# A nanobody against a flavodoxin-like protein from Fervidobacterium thailandense

The binder covers a surface where the two ends of the target, a flavodoxin-like domain-containing protein from Fervidobacterium thailandense, come together. It comprises the N-terminal strand, the end of a nearby helix with the loop and strand that follow, and one face of the C-terminal helix. All structures and binding effects described here are computed, not measured.

Target sequence: MRCIVVYVSKHLGNTKKVAEAIADVLKCECKEISNIRADELLGYDLIFIGSGIYAWDFDKRVRSVISRISTGNGKKVALFSTSADPNGIKYHRRIREFLKLKGFEILGEYNSPGEFSFWFFKRFILNKGMPDLSDLKRARDFATSVLNKAEQGKHSP

Starting nanobody (VHH): QVQLVESGGGLVQPGGSLRLSCVASGFTVSDYLMNWFRQAPGKEREFVAGVLAADGSKYYADSVKGRFTVSRDDAKNTVYLQMNSLKPEDTGVYYCKRIHLGRNDDLWGQGTQVTVSS

Predicted complex (target, then binder):
């Protein structure tokens, strides 16, 4: 079984931190989405897909890469995000439905708080210092839980 | 030479215990995800338990959780599966598997037979 973590992250690197924590605990590859082709993703058995939440959704680059895939052919995926909103899982709906339409199996979803600069005053920072060590521990626990679900299927020798 | 050798299988009564060993040669077990699988006659191999390389976190199939314990002894380069409260449905060949999630470096052992019968 091969695993990859792919992500889109803005300058603050919130989503990158979560992606790296997942890849480190699993000892798998970790790439920013501009550094992987859609056909390369089909070479993996388990794919973690992460984005910051912008305009109430995943970054459009995630959907763009997935749109080039004709079928996920039952490949296993997990979703993660960072957001200013503590209830960030609600913003996964559109990408979740798109991945299901493409024939991917979704094994889990995770959201972490992420540091956000408030544009109006530029001096107000929401979720300062986040993702923190506790958030990153939860990301590693999420990764282990997803791996467990991925292993509970049928296996050929 | 790289290999995995399982041992400790046998015949045991329901409710009994067994400890399986998986001895690795030619590589370091703590660098890999080390899993146990089992195969009942006429069925596909199924996941049983595993231990992560990075932090030694352990994970289990729902069917064995609370009954089986996986462990790793880095000094002996060996992975163990402690099987307690054994049931007839635990009968099968138990395989150790080396996995690296970042590259195609999977390796199976030859397996050890576990039979749970009265």
């Amino acid at each position: 079984m091969r695993c990859i973590v792919v992500y889109v992250s803005k300058h603050l690197g919130n989503t990158k931190k979560v992606a790296e924590a997942i890849a480190d605990v699993l000892k798998c590859e970790c790439k920013e989405i501009s550094n992987i082709r859609a056909d390369e993703l089909l070479g993996y058995d388990l794919i973690f897909i992460g984005s910051g939440i912008y305009a109430w959704d995943f970054d459009k680059r995630v959907r763009s890469v997935i749109s080039r895939i004709s079928t996920g052919n039952g490949k296993k995926v997990a979703l993660f995000s960072t957001s200013a909103d503590p209830n960030g899982i609600k913003y996964h709906r559109r990408i979740r439905e798109f991945l299901k339409l493409k024939g991917f199996e979704i094994l889990g979803e995770y959201n972490s708080p992420g540091e956000f600069s408030f544009w109006f005053f530029k001096r107000f920072i929401l979720n300062k210092g986040m993702p923190d060590l506790s958030d990153l521990k939860r990301a590693r626990d999420f990764a282990t839980s997803v791996l467990n679900k991925a292993e509970q299927g049928k296996h050929s020798p | 030479q790289v290999q995995l050798v399982e041992s400790g299988g046998g015949l045991v009564q329901p409710g009994g215990s067994l400890r399986l060993s998986c001895v690795a040669s030619g590589f370091t077990v703590s660098d890999y995800l080390m899993n146990w699988f089992r195969q009942a006659p006429g069925k596909e191999r199924e996941f049983v338990a595993g231990v992560l390389a990075a932090d030694g976190s352990k994970y289990y199939a729902d069917s064995v959780k609370g009954r089986f314990t996986v462990s790793r002894d880095d000094a002996k380069n060996t992975v163990y599966l402690q099987m307690n409260s054994l049931k007839p449905e635990d009968t099968g060949v138990y395989y150790c598997k080396r996995i690296h999630l970042g590259r195609n470096d999977d390796l199976w052992g030859q397996g050890t037979q576990v039979t749970v019968s009265s």

Residues are numbered sequentially along each chain, not by an antibody scheme. Each trial makes replacements in the current lead, the best design so far, and is compared with it.

## CDR3 and CDR2 at the strands and adjoining loop

Trial 1 changes Leu52 to Lys in CDR2 and Leu101 to Val in CDR3, and the variant is predicted to bind far worse. In the starting design, Leu52 rests on target Thr144. Leu101 lies among target Met1, Cys3, Leu26 and Leu147, and hydrogen-bonds backbone to backbone with Cys3. The variant cannot be placed reliably. A shorter side chain in that hydrophobic patch or the new charge could be responsible.

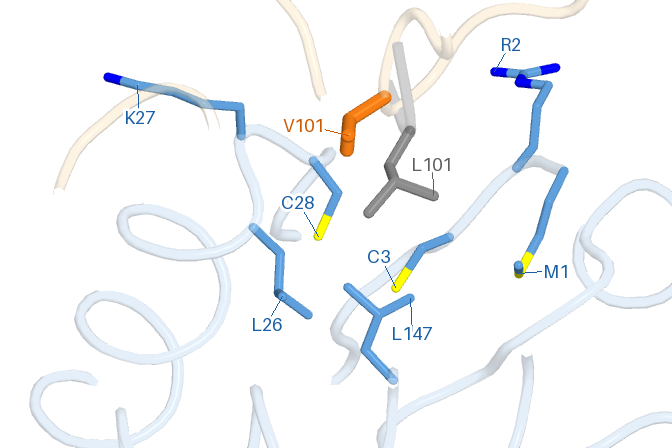
Leu101 to Val, laid onto the earlier pose near target Met1, Cys3, Leu26 and Leu147, with the old side chain gray, the new one orange and target residues blue. Throughout, dashed lines are the polar contacts of just the one model drawn; some don't hold up in repeat predictions, and the text doesn't count them.

Trial 2 replaces Gly102 with Arg and Asn104 with Gly, both in CDR3, and comes out far ahead in the prediction. Gly102's backbone bond to target Lys27 gives way to an Arg102 backbone bond to target Arg2. The arginine also lies against target Cys28 and hydrogen-bonds to its backbone. Gly104 only grazes target Arg2, where Asn104 had packed, and framework Arg45 loses its backbone bond to target His155. The new contacts suggest a better-anchored loop, although glycine's flexibility may contribute. This variant becomes the current lead.

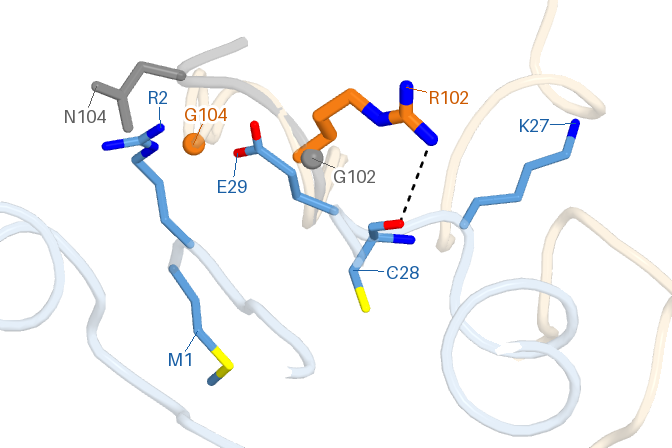
Gly102 to Arg and Asn104 to Gly, with target Arg2, Lys27, Cys28 and Glu29.

In trial 3, Ala53 to Pro in CDR2 and Arg103 to Thr in CDR3 have a positive predicted effect. Proline keeps alanine's contact with target Lys27, and position 103 remains at the fringe of target Arg2. Leu52 now rests on target Thr144, while Ala54 withdraws from target Val25 and Lys27. These contacts do not clearly explain the gain. Proline may stiffen CDR2, or threonine may relieve repulsion near the target's arginine. Both replacements are carried forward.

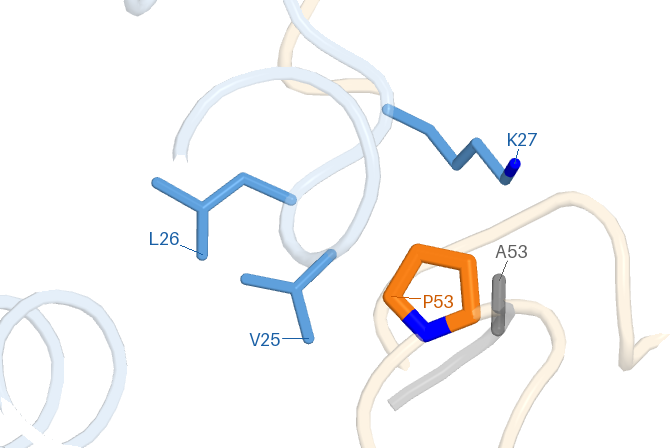
Ala53 to Pro, beside target Val25, Leu26 and Lys27.

With Asn35 to Arg in CDR1 and Arg102 to Asp in CDR3, trial 4 falls far behind in the prediction. In the current lead, Asn35 hydrogen-bonds to target Glu151 and Arg102 lies against target Cys28 and Glu29. No dependable pose emerges for the variant. Aspartate could be repelled by Glu29, and arginine may be too long for the space Asn35 occupies.

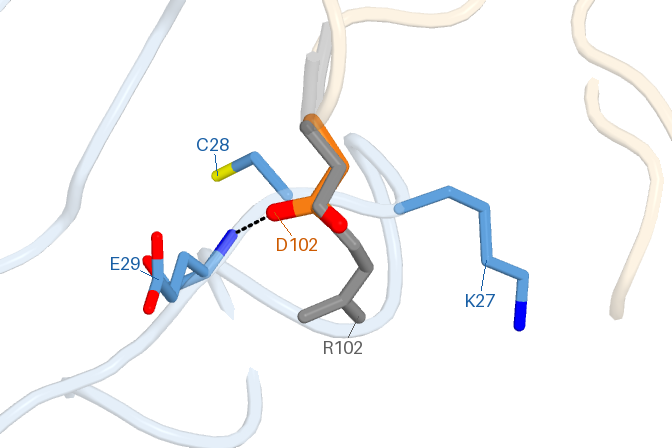
Arg102 to Asp, with target Lys27, Cys28 and Glu29.

## CDR2 along the C-terminal helix, with changes in CDR3

Trial 5 makes two CDR2 replacements, Asp55 to Thr and Tyr59 to Arg, and the predicted effect is strongly negative. Position 55 only brushes target Val25 in either form. Tyr59 spans target Thr144, Leu147, Asn148 and Glu151. Arginine stays on the first two and forms a salt bridge with Glu151, but leaves Asn148, and framework Phe47 loses target Gln152. An ion pair, which must compete with water, may be a poor exchange for the ring's broad coverage.

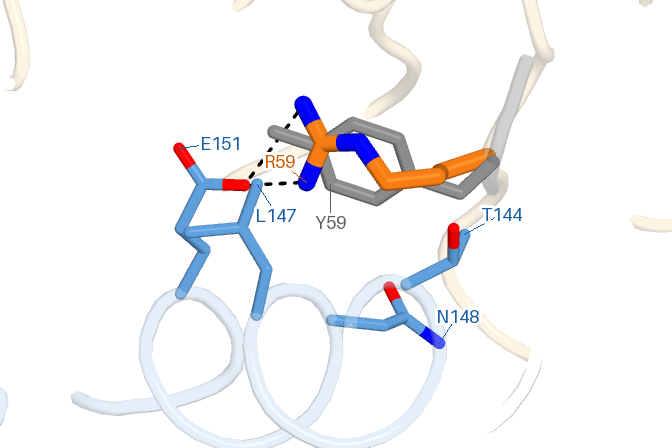
Tyr59 to Arg, with target Thr144, Leu147, Asn148 and Glu151.

Trial 6 combines Leu52 to His with Asp106 to Glu in CDR3 and is predicted to bind much worse. Histidine keeps target Thr144, reaches Leu147 and hydrogen-bonds to Asn148. The longer Glu106 bonds to the backbone of target Met1, which Asp106 was only skimming. However, the binder shifts: Tyr59 leaves target Thr144 and Leu147, and framework Tyr60 loses its backbone bond to target Asn148. The new bonds appear to come at the expense of the existing fit.

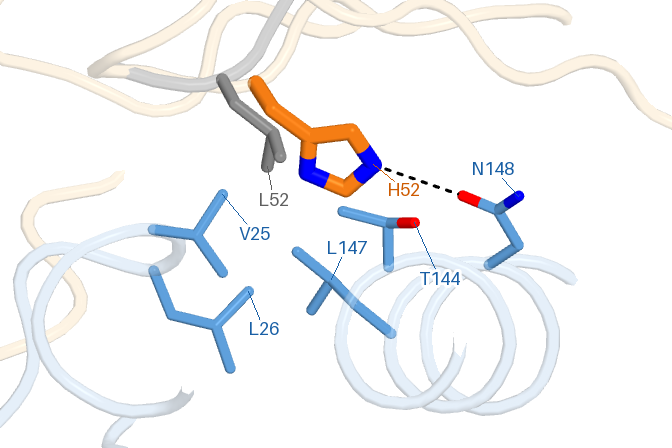
Leu52 to His, among target Val25, Leu26, Thr144, Leu147 and Asn148.

For trial 7, Leu52 to Met and Leu101 to Val, the prediction is strongly negative. Leu52's contact with target Thr144 and Leu101's with target Met1, Cys3 and Leu26 have no counterpart to inspect, because the variant's placement is uncertain. Both new residues are hydrophobic, so shape may matter as well as polarity. Valine is shorter than leucine and branches closer to the backbone.

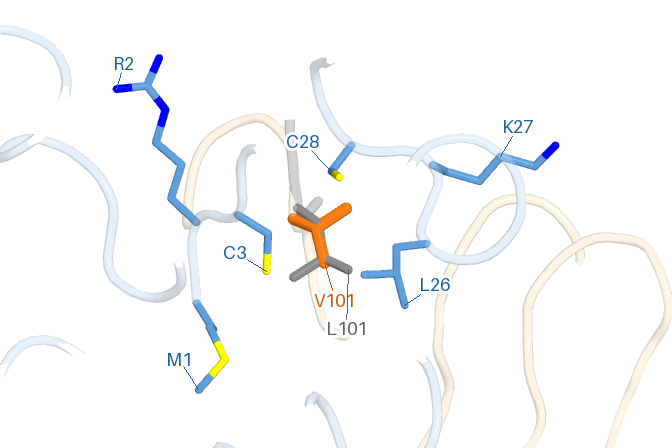
Leu101 to Val, with target Met1, Cys3 and Leu26.

Leu52 to Lys and Tyr59 to Trp put trial 8 far behind in the prediction. Position 52 moves from target Thr144 to Val25. Tryptophan keeps target Thr144 and hydrogen-bonds to Asn148, but gives up Leu147 and Glu151. In CDR1, Leu33 trades target Leu147 for Leu26, and Asn35 loses its bond to target Glu151. The larger ring, the lysine or both seem to unsettle the fit along the helix.

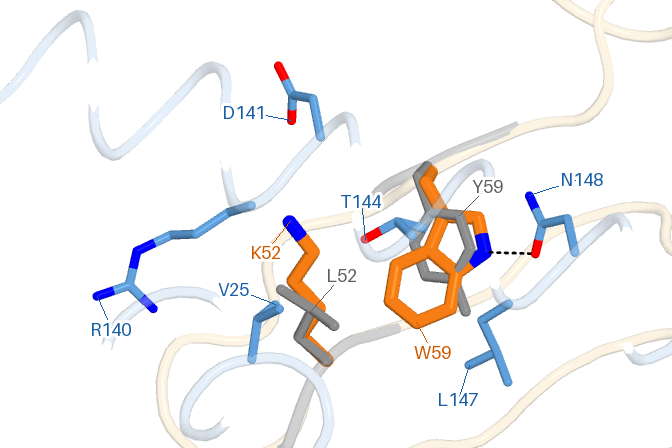
Tyr59 to Trp and Leu52 to Lys, with the old binder laid onto the new pose near target Val25, Thr144, Leu147 and Asn148.

## Contacts across the helices and strand edge

Trial 9 changes Leu52 to Val and Arg102 to His and is predicted to bind worse. The shorter valine makes only glancing contact with target Thr144 and its surroundings. Histidine preserves the backbone bond to target Arg2 and the contact with Glu29, but not that with Cys28. Phe47 also loses target Gln152. Reduced reach at either replaced position could account for the decline.

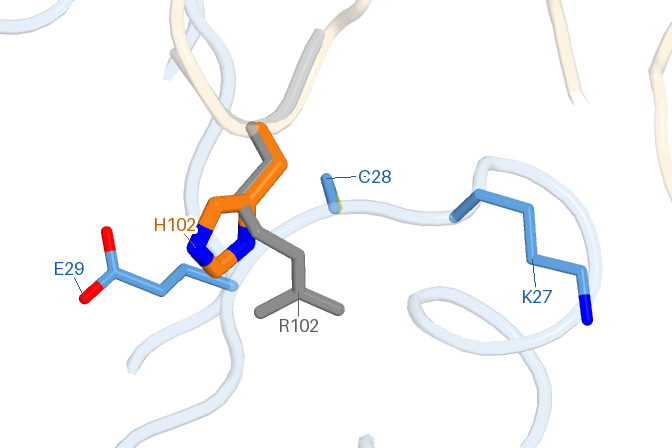
Arg102 to His, next to target Lys27, Cys28 and Glu29.

Trial 10 pairs Leu52 to Met with Arg102 to Glu, for a large negative predicted effect. The binder shifts, and methionine exchanges target Thr144 for Val25, Leu26 and Leu147. Glutamate retains the backbone bond to target Arg2 but loses Cys28 and sits against the like-charged Glu29. Together with trial 4, this suggests that position 102 tolerates acids poorly, though neither trial isolates it.

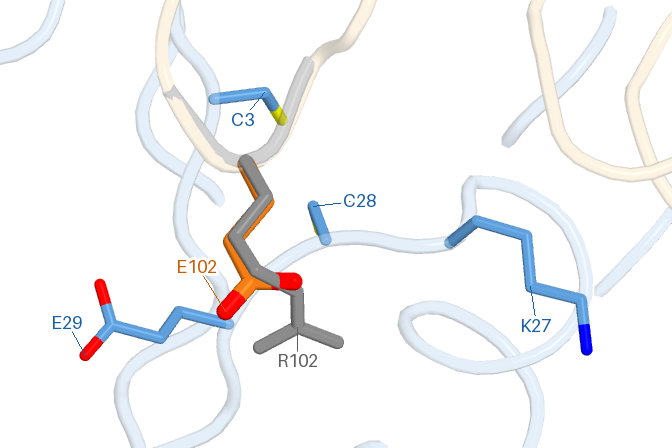
Arg102 to Glu, with target Cys3, Lys27, Cys28 and Glu29.

Leu33 to Asp in CDR1 and Ile99 to Leu in CDR3 leave trial 11 predicted to bind far worse. Leu33 normally lies against target Leu147, whereas Ile99 is only marginally in contact with target Met1 and Glu151. The variant has no trustworthy pose. Placing a charge against a leucine seems the likelier cause, since it would shed water without gaining a partner.

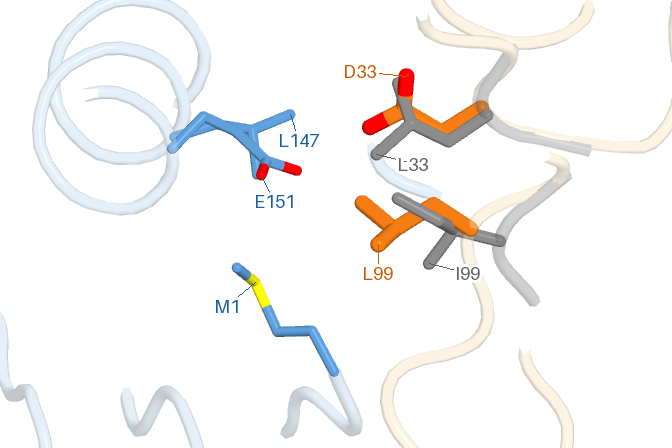
Leu33 to Asp and Ile99 to Leu, laid onto the earlier pose by target Met1, Leu147 and Glu151.

Trial 12, with Pro53 to Leu and Tyr59 to Lys, comes out far behind in the prediction. Leucine drops proline's contact with target Lys27 and merely grazes Val25. Lysine hydrogen-bonds to target Thr144 but covers none of the rest of tyrosine's footprint. Lys97 gains a salt bridge with target Glu151, while Asn35 and Phe47 lose that residue and Leu33 loses target Leu147. Again, a new ion pair does not appear to make up for disrupted packing.

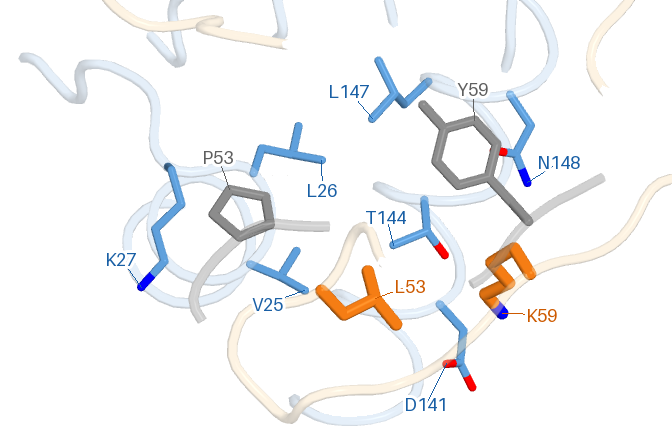
Tyr59 to Lys and Pro53 to Leu, with target Val25, Lys27, Thr144, Leu147 and Asn148.

In trial 13, Asp55 to Trp and Tyr59 to Val leave predicted binding essentially unchanged. Of tyrosine's contacts, valine keeps only target Asn148. Tryptophan, however, settles on target Val25 and Arg140 and hydrogen-bonds to Asp24. Leu52 reaches target Leu147, Ser57 reaches target Thr144, and Tyr60 gains a backbone bond to target Gln152. These additions may offset the missing ring, so Tyr59 is not indispensable. The current lead stays.

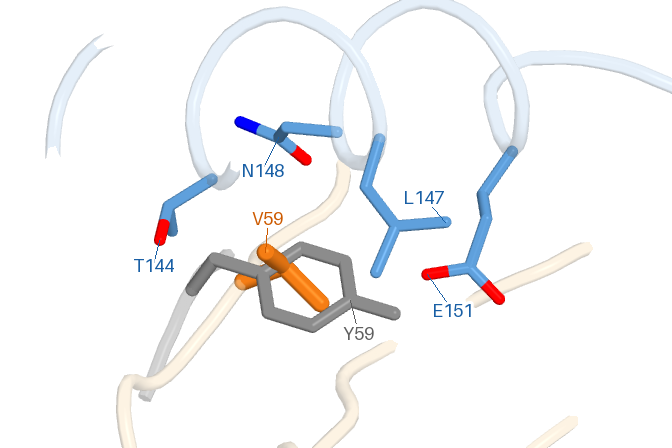
Tyr59 to Val, with target Thr144, Leu147, Asn148 and Glu151.

Trial 14 introduces Leu52 to Glu and Leu101 to Trp, and the predicted effect is strongly negative. No convincing complex is obtained. Glutamate brings a charge to the contact with target Thr144, and tryptophan may overfill the space by target Met1, Cys3 and Leu26. Every variant at position 101 lacks a reliable pose, whereas Lys52 and Met52 yield one with other partners, which points to a tight requirement at 101.

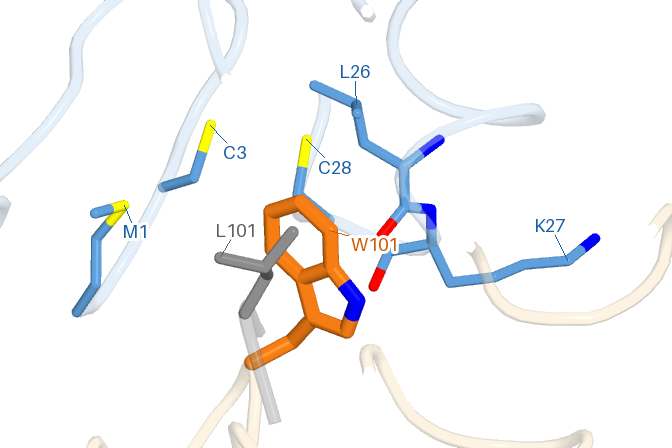
Leu101 to Trp, laid onto the earlier pose near target Met1, Cys3 and Leu26.

## The rim of the interface

Trial 15 changes Ser57 to Ile in CDR2 and His100 to Asn in CDR3, and is predicted to bind better. Serine has no steady target contact, while isoleucine lightly touches target Val25 and Thr144. Position 100 remains on the margin of target Met1. The clearest difference is a new salt bridge between the unchanged Asp55 and target Arg140. Isoleucine may help position CDR2 for it, but the two replacements cannot be separated. Both pass into the current lead.

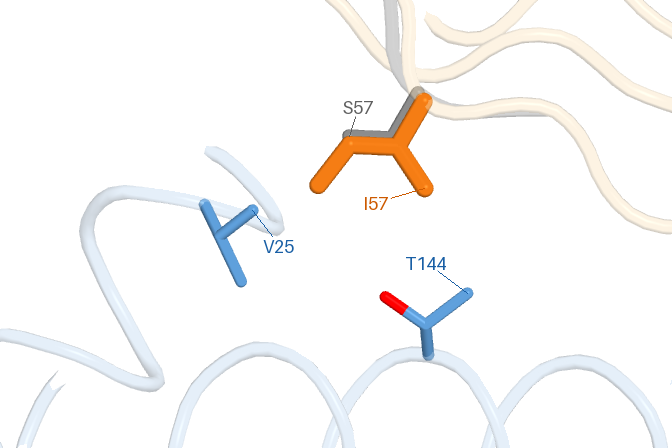
Ser57 to Ile, near target Val25 and Thr144.

With Pro53 to Val and Ala54 to Lys in CDR2, trial 16 lands far behind in the prediction. Valine still contacts target Lys27, but Lys54 has no steady partner where alanine grazed that residue. Asp55 loses its salt bridge with target Arg140, Tyr59 loses target Glu151, and Phe47 loses target Gln152. Removing proline may loosen the loop, and the added lysine may be repelled by the target's Lys27.

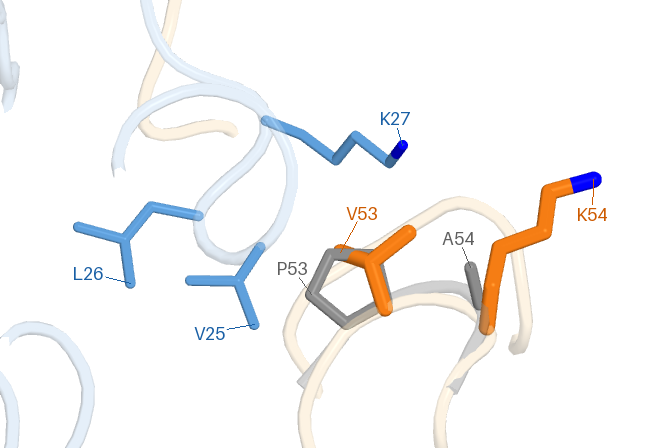
Pro53 to Val and Ala54 to Lys, with target Val25, Leu26 and Lys27.

## What the target wants from a binder

The best design is that of trial 15, which carries Pro53, Ile57, Asn100, Arg102, Thr103 and Gly104. It is predicted to bind far better than the starting nanobody, with a confidently modelled interface.

Its sequence: QVQLVESGGGLVQPGGSLRLSCVASGFTVSDYLMNWFRQAPGKEREFVAGVLPADGIKYYADSVKGRFTVSRDDAKNTVYLQMNSLKPEDTGVYYCKRINLRTGDDLWGQGTQVTVSS

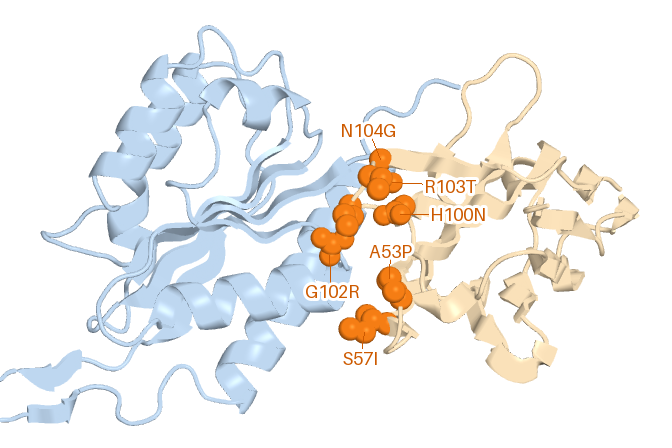
The whole final complex, with the target pale blue, the binder pale orange and side chains that differ from the start as orange spheres.

Because the replacements come in pairs, preferences at single positions are inferences. At the strand edge, the predictions favor a leucine-sized side chain at binder position 101, against target Met1, Cys3 and Leu26, with its backbone bonded to Cys3. Beside it they favor a long, basic Arg102, lying against target Cys28 and Glu29.

Across the helices, they favor hydrophobic Leu33 on target Leu147 and Leu52 on target Leu26 and Thr144, with compact, polar Asn35 bonded to target Glu151. Tyr59 covers the helix face, supported by framework Phe47 and by backbone bonds from Tyr60 and Asp62 to target Asn148 and Gln152. At the rim, the favored design has rigid Pro53 by target Lys27, hydrophobic Ile57, and acidic Asp55 paired with target Arg140.

The predictions argue against resizing Leu101, replacing Leu52 or Pro53, putting an acid at 33 or 102, and putting a basic residue at 59. New hydrogen bonds and salt bridges accompany predicted gains only where the existing packing is largely preserved.